# Design review: a nanobody against a tail assembly chaperone

Target, a tail assembly chaperone: MSEKVKVTVGAKAYSFHDQSTGITIARGEERELTLRQLGSKKIQMALNSGHLRMIADKNKVEKYSASDLDKLEKKLTAQFEKGMEVAKIAKAYTLEELTLIAARHEIVAEQNDTPVTLVQALLEEFEEQSK

Starting nanobody, numbered sequentially along its chain: QVQLQESGGGLVQAGGSLRLSCAASGRTFSIIEMGWFRQAPGKEREFVAAVDWSSGSTYNADSVKGRFTISRDNAKNTVSLQMNSLKPEDTAVYYCAAIALLLLTGKIQIYWGQGTQVTVSS

Here is the predicted structure of the unmutated complex.
């Protein structure tokens, strides 16, 4: 599923226009922009000043509540207790889920991490806590 | 935060080729779109090429169509720009740019590299 970048006019402005991209955004309007359009100097200045704002995706921010992560961690812990192979465990989770679980344990995922490397790091944490 | 590091710039004769590369690094993020802009002295920054990260679809400015090819390496969060048939008019600082979703906050932001100089001599 392709993600789209949305922008809107800031609360103190009535409209925005950029001749170089042909973009016009009225108050209350949401507009999807490409990298080409976002790279316009006028649009970048407007984002920096608050004349334009990127719209936060509230559903993505709230997708994983503490309760949701607790359930995922219980599932992961049970798999560790069963002694399942790391590669098999890793297939049961998305990279996003494992990144969030790892962050709860002060394990910061790097960009070259995979589900397997994160599960391995979490297993090492689980084994350390079991001592 | 996401950091972009360009490489591959330099001096080349007209008609020659260069390959630029840009790697994204930092805390956990997901690339949405990545590409290249350029700015010649005394001119506004202009779009060169971009690639949509999920689909792999590419977009080129008319001025470089048929001469420049953008490509990606999803595993390394790297975008490359193969520049062929270079002209003196292509002389500029080339900037890598990326739109990324920061996974821990859900924020979508645009990031810029520091730029790499490309000089095409006649």
């Amino acid at each position: 599923m392709s993600e789209k970048v949305k922008v809107t006019v800031g609360a103190k402005a009535y409209s925005f226009h950029d001749q170089s991209t042909g973009i016009t955004i009225a108050r209350g309007e949401e507009r999807e922009l490409t990298l080409r359009q976002l790279g316009s100097k006028k649009i970048q200045m407007a984002l920096n000043s608050g004349h334009l704002r990127m719209i936060a995706d509230k559903n993505k921010v709230e997708k994983y509540s503490a309760s949701d992560l607790d359930k995922l961690e219980k599932k992961l812990t049970a798999q560790f207790e069963k002694g399942m192979e790391v590669a098999k465990i890793a297939k049961a989770y998305t990279l996003e889920e494992l990144t969030l679980i790892a962050a709860r344990h002060e394990i910061v995922a790097e960009q070259n991490d995979t589900p397997v490397t994160l599960v391995q790091a979490l297993l090492e944490e689980f084994e350390e806590q079991s001592k | 935060q996401v950091q972009l590091q360009e490489s591959g710039g330099g001096l080349v004769q007209a008609g020659g080729s260069l390959r630029l590369s840009c790697a994204a690094s930092g805390r956990t993020f997901s690339i949405i779109e990545m590409g290249w802009f350029r700015q010649a002295p005394g001119k506004e920054r202009e779009f060169v090429a971009a690639v949509d990260w999920s689909s792999g679809s590419t977009y080129n400015a008319d001025s470089v169509k048929g001469r420049f090819t953008i490509s990606r390496d999803n595993a390394k969060n790297t975008v490359s720009l193969q520049m062929n048939s270079l002209k003196p008019e292509d002389t500029a600082v080339y900037y890598c740019a990326a739109i990324a979703l920061l996974l821990l906050t859900g924020k979508i932001q645009i990031y810029w590299g520091q730029g790499t100089q490309v000089t095409v001599s006649s």

All structures and outcomes described here were predicted by computation, and none was measured in an experiment.

## Round 1

The binder's CDR3 received one substitution, isoleucine 99 to leucine. Ile99 had no assignable contacts, because the starting design could not be placed reliably on the target. The change was predicted to be deleterious, and the starting design remained the parent. The variant's placement was also uncertain, so no contacts could explain the result.

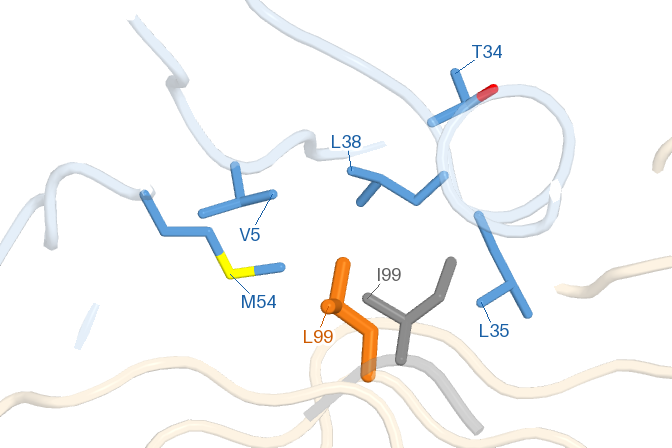
Isoleucine 99 to leucine, with the old side chain in gray, the new one in orange and target residues, including Val5, Leu35 and Leu38, in blue. Here and below, any dashes link polar atoms that lie close in one sampled model; some don't hold up in repeat predictions, and the text doesn't count them.

## Round 2

This round combined arginine 27 to leucine and phenylalanine 29 to histidine in CDR1 with isoleucine 99 to threonine and isoleucine 110 to methionine in CDR3. None of the old residues had known partners. Predicted to be deleterious, the set was dropped. The binding mode remained unresolved, leaving the cause unclear.

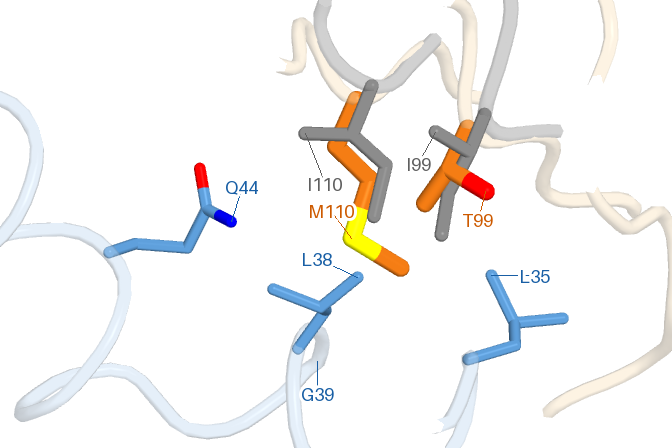
Isoleucine 110 to methionine and isoleucine 99 to threonine near target Leu35, Leu38, Gly39 and Gln44, with the parent overlaid on the variant's pose.

## Round 3

The substitution was isoleucine 110 to phenylalanine, at a CDR3 position whose contacts were still undefined. It was predicted to be beneficial, and the variant became the parent. The nanobody now adopted a well-defined pose, with Phe110 against target Leu35, Leu38, Gly39 and Gln44. A broad, flat ring probably covered this helical patch better than isoleucine, helped by the room that glycine's lack of a side chain leaves.

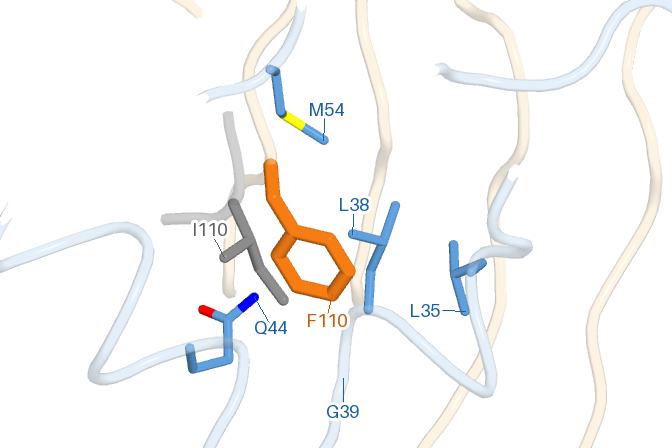
Isoleucine 110 to phenylalanine, with target Leu35, Leu38, Gly39, Gln44 and Met54.

## Round 4

Four substitutions came together: threonine 28 to glutamine in CDR1, tyrosine 59 to tryptophan in CDR2, and leucine 101 to phenylalanine and phenylalanine 110 to tyrosine in CDR3. Thr28 had no lasting contact, Tyr59 grazed target Lys4, Leu101 lay against target Lys60, and Phe110 covered the helical patch.

The combination was predicted to be strongly deleterious and was discarded. The defined pose disappeared. Burying a hydroxyl at position 110 may have been costly, although the larger side chains elsewhere could also have been responsible.

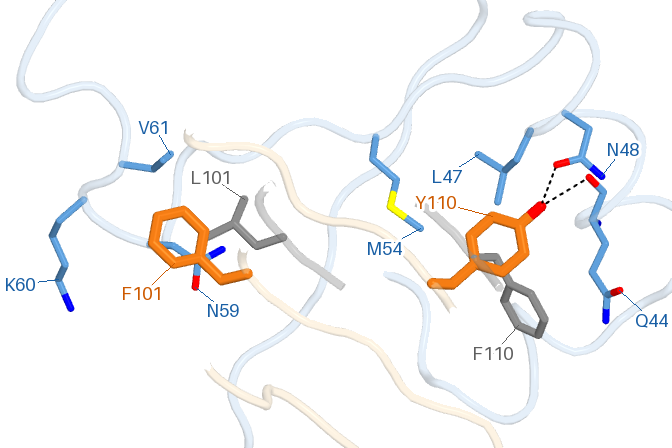
Phenylalanine 110 to tyrosine and leucine 101 to phenylalanine, with target residues including Gln44, Met54 and Lys60.

## Round 5

Alanine 97 to glutamate altered a CDR3 residue that rested against target Leu35. The predicted effect was severely deleterious, so the parent kept Ala97. The variant had no dependable placement, probably because a longer, charged side chain would have to shed water beside a leucine that offered no polar partner.

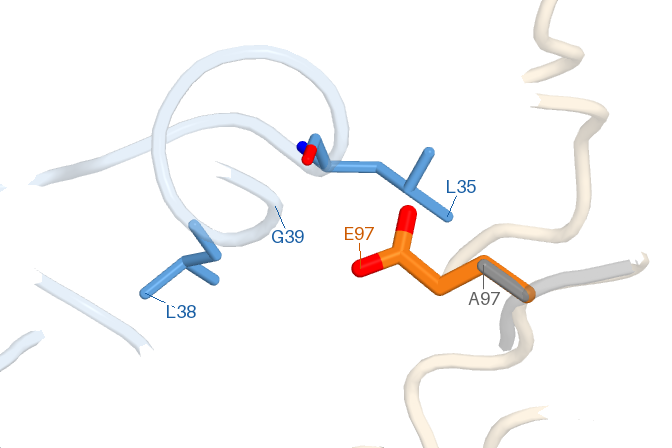
Alanine 97 to glutamate, overlaid on the parent's pose, with target Leu35, Leu38 and Gly39.

## Round 6

Arginine 27 to isoleucine in CDR1 accompanied isoleucine 108 to leucine and phenylalanine 110 to threonine in CDR3. Arg27 had no consistent partner, Ile108 contacted the target's strand residues Val5 and Met54, and Phe110 lay on the helical patch.

Together they were predicted to be highly deleterious, and the parent was retained. No reliable interface remained. Trading the ring for a small polar side chain was a plausible cause, though that substitution was not tested alone.

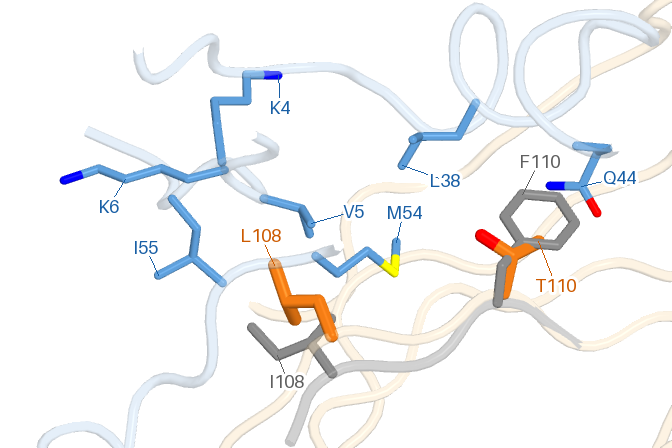
Phenylalanine 110 to threonine and isoleucine 108 to leucine, overlaid on the parent's pose, with target Val5, Leu38, Gln44 and Met54.

## Round 7

In CDR2, alanine 50 to leucine enlarged a residue that only brushed target Leu35. This was predicted to be strongly deleterious, and Ala50 stayed. The nanobody could no longer be positioned with confidence, suggesting that the alanine had left space that target Leu35 needed.

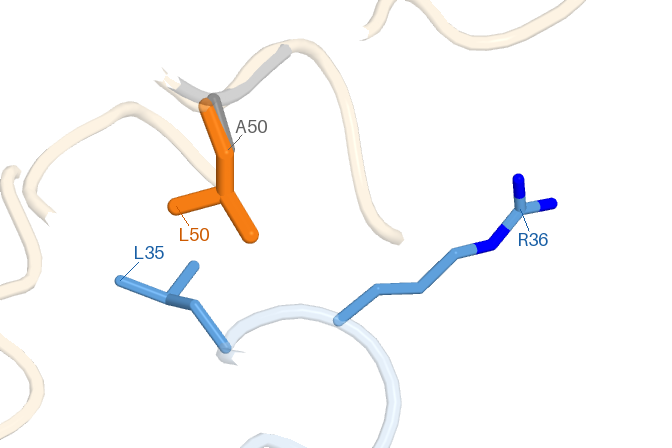
Alanine 50 to leucine, overlaid on the parent's pose, with target Leu35 and Arg36.

## Round 8

Serine 30 to arginine changed a CDR1 residue that made no persistent contact with the target. Predicted to be beneficial, it was carried forward. Arg30 formed salt bridges with target Glu3 and Glu96, while also approaching the positively charged target Lys60. The long side chain apparently reached acidic groups that serine could not, and their attraction probably outweighed the repulsion.

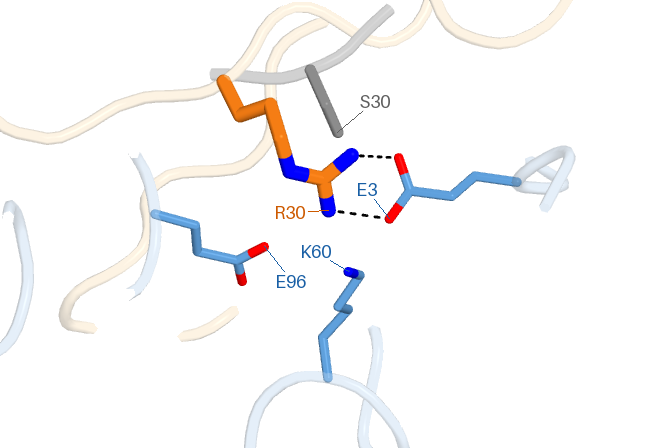
Serine 30 to arginine, with target Glu3, Lys60 and Glu96.

## Round 9

Aspartate 52 to isoleucine in CDR2 was combined with isoleucine 99 to valine and lysine 107 to glutamine in CDR3. Asp52 lightly touched target Ser2 and Glu3, Ile99 sat against target Val5, Leu35 and Leu38, and Lys107 had no regular partner.

The trio was predicted to be beneficial and entered the parent. Val99 retained packing with target Val5, while Ile52 and Gln107 made no stable contacts. Elsewhere, binder Ala50 settled against target Leu35, and binder Tyr59 hydrogen-bonded to the backbone of target Leu35 and Arg36. Removing a negative charge near target Glu3 or trimming position 99 may have allowed a closer fit, but their effects could not be separated.

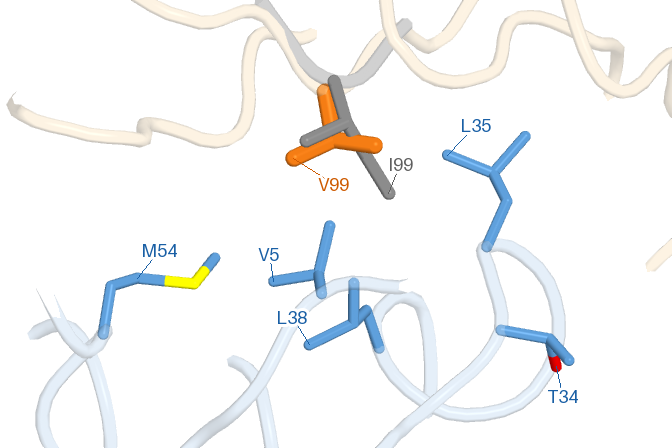
Isoleucine 99 to valine, with target Val5, Thr34, Leu35, Leu38 and Met54.

## Round 10

Glycine 35 to phenylalanine added a ring at a CDR1 position that had skimmed the target's Leu35. The substitution was predicted to be severely deleterious and was not kept. The pose became uncertain. As at position 50, added bulk probably filled the hollow that received the target's leucine.

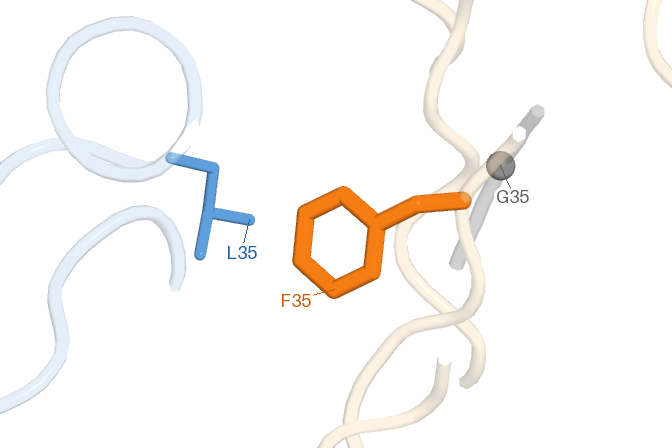
Binder glycine 35 to phenylalanine, with target Leu35.

## Round 11

CDR1 received threonine 28 to alanine and glutamate 33 to glutamine, while CDR3 received leucine 101 to threonine and isoleucine 108 to proline. Thr28 had contacted target Thr99, Leu101 target Lys60, and Ile108 target Val5. Glu33 had lain against target Leu35 and hydrogen-bonded to its backbone.

The predicted effect was beneficial, and all four were adopted. Gln33 preserved the Leu35 interactions, added packing with target Thr34 and hydrogen-bonded to the backbone of target Glu3. Pro108 spanned target Val5, Met54 and Ile55, whereas Ala28 only grazed target Thr99 and Thr101 disengaged. Binder Ile32, Ile52 and Ser54 gained contacts with target Lys4, Glu3 and Met1, respectively.

Unlike glutamate, glutamine can donate hydrogen bonds, which may have helped engage the target's N-terminus, and proline may have stiffened CDR3. Neither contribution was isolated.

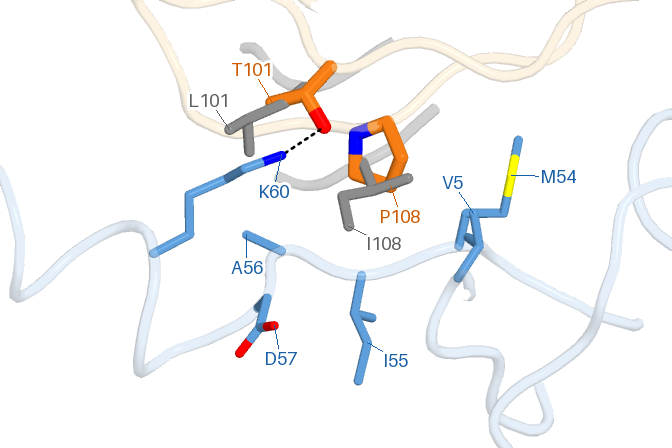
Isoleucine 108 to proline and leucine 101 to threonine, with target residues including Val5, Met54, Ile55 and Lys60.

## Round 12

Tyrosine 59 to arginine in CDR2 came with valine 99 to alanine and leucine 103 to phenylalanine in CDR3. Tyr59 had bonded to the backbone of target Leu35, Val99 by now contacted target Val5, Leu35 and Leu38, and Leu103 brushed target Glu96 and Leu100.

The set was predicted to be deleterious, leaving the parent unchanged. Phe103 packed against target Leu95, Glu96 and Thr99, but Arg59 found no lasting partner, Ala99 made only faint contacts, and binder Ala97 lost its packing with target Leu35. Losses around that leucine probably outweighed the gains at the edge.

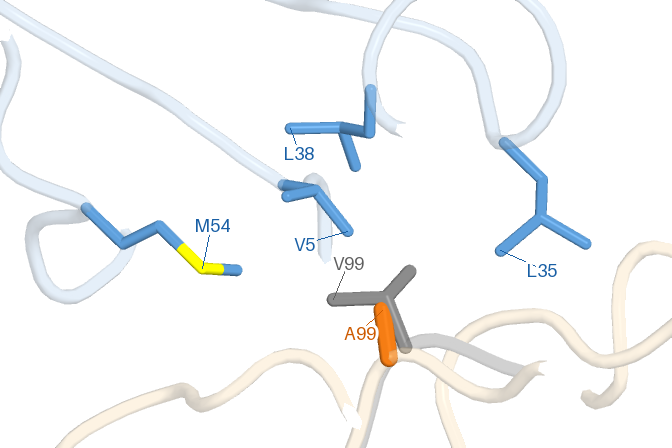
Valine 99 to alanine, with target Val5, Leu35, Leu38 and Met54.

## Round 13

Three reversions, glutamine 33 to glutamate in CDR1 and threonine 101 to leucine and proline 108 to isoleucine in CDR3, joined phenylalanine 110 to leucine. Gln33 had engaged target Glu3, Thr34 and Leu35, and Pro108 target Val5, Met54 and Ile55. Phe110 covered the helical patch, and Thr101 had no stable contact.

This variant's changes were predicted to be strongly deleterious and were rejected. Leu110 retained only target Leu38, Ile108 only target Val5, and Glu33 only target Leu35. Binder Ile32 and Ile52 lost packing with target Lys4 and Glu3. Leu101 met target Glu3 and Lys60, and binder Arg30 regained a salt bridge to Glu3, but these gains apparently could not offset the thinner packing.

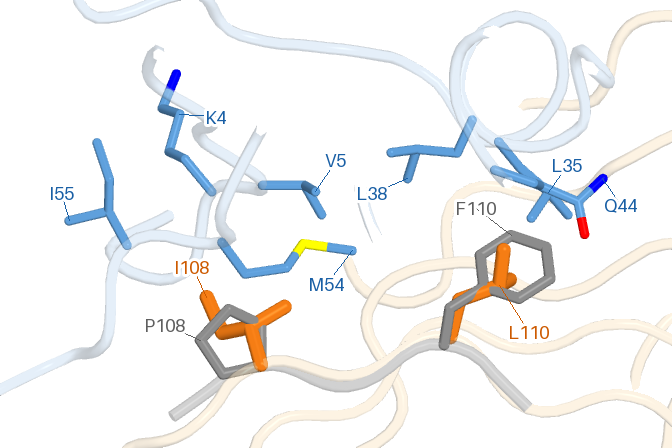
Phenylalanine 110 to leucine and proline 108 to isoleucine near target Val5, Leu35, Leu38 and Met54, with the parent overlaid on the variant's pose.

## Round 14

The substitutions were tyrosine 59 to valine in CDR2 and, in CDR3, alanine 97 to isoleucine, leucine 103 to valine and leucine 104 to phenylalanine. Tyr59 and Ala97 had both engaged target Leu35, Leu103 had grazed target Glu96 and Leu100, and Leu104 had rested on target Ala103.

Predicted to be highly deleterious, the group was set aside. The pose shifted, leaving Val59, Val103 and Phe104 without consistent contacts. Ile97 still touched target Leu35, but binder Gln33 lost its bond to that residue's backbone. Extra bulk at position 97 may have displaced the target, though any of the four could have contributed.

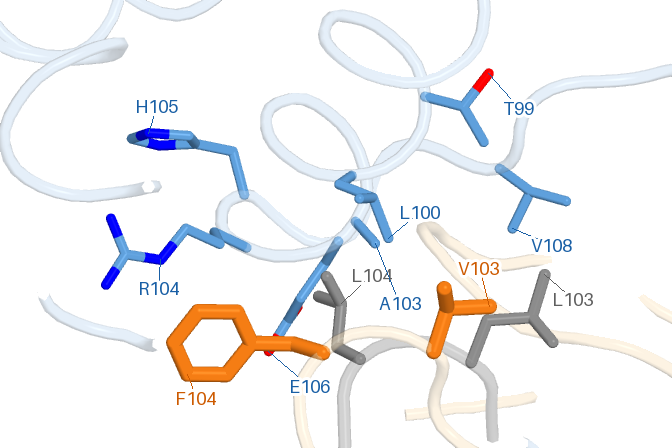
Leucine 104 to phenylalanine and leucine 103 to valine, with target residues including Thr99, Leu100 and Ala103.

## Round 15

Leucine 103 to tyrosine changed the CDR3 residue in light contact with target Glu96 and Leu100. It was predicted to be deleterious, and the parent kept Leu103. Tyr103 packed more fully against both, and binder Arg30 and Pro108 gained contacts with target Glu3 and Ala56, respectively. However, binder Ile32 lost target Lys4, and binder Gln33 lost target Thr34 and its backbone bond to Glu3. Accommodating the ring may have drawn CDR1 away from more valuable interactions.

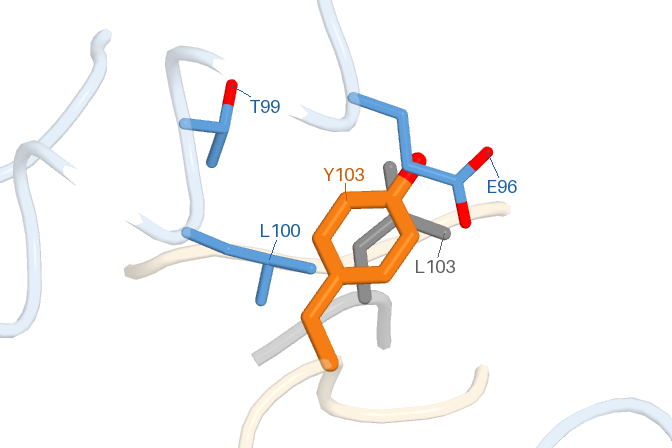
Leucine 103 to tyrosine, with target Glu96, Thr99 and Leu100.

## The final design and what the target wants

The best design emerged from round 11, with a confidently modelled interface and a large predicted improvement over the start. It carried Ala28, Arg30, Gln33, Ile52, Val99, Thr101, Gln107, Pro108 and Phe110.

Final sequence: QVQLQESGGGLVQAGGSLRLSCAASGRAFRIIQMGWFRQAPGKEREFVAAVIWSSGSTYNADSVKGRFTISRDNAKNTVSLQMNSLKPEDTAVYYCAAVATLLLTGQPQFYWGQGTQVTVSS

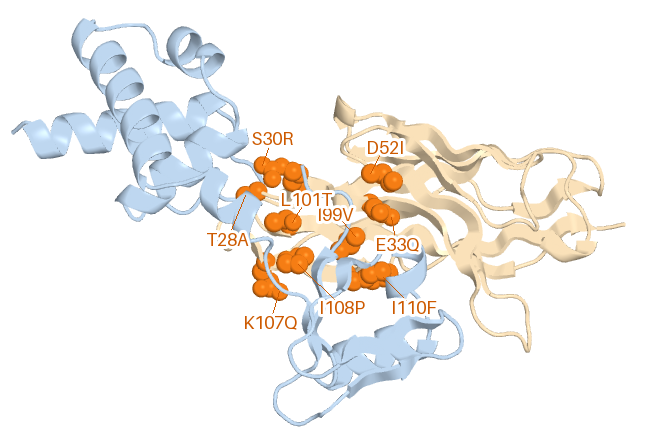
The final complex, with the target in pale blue, the binder in pale orange and side chains that differ from the start as orange spheres.

The predictions favored a snug, uncharged pocket for target Leu35, with small binder residues at Gly35, Ala50 and Ala97, a medium hydrophobic one at Val99, and hydrogen bonds from Gln33 and Tyr59 to the target backbone. Beside it, they favored phenylalanine at 110 on the helical patch, supported by framework Phe37, Phe47 and Trp112. Farther out, binder Arg30 paired with target Glu96, Pro108 covered target Val5, Met54 and Ile55, and Gln107 bonded to the backbone of target Met54. Only Phe110 and Arg30 were shown to be individually beneficial in the predictions, since the other retained substitutions arrived in groups.

The predictions disfavored bulk at binder positions 35 and 50, negative charge at 97, leucine at 99 and tyrosine at 103. Every variant that replaced Phe110 also fared much worse, although each carried other substitutions. Overall, they favored preserving the fit around target Leu35 and the target's N-terminus over adding contacts at the rim.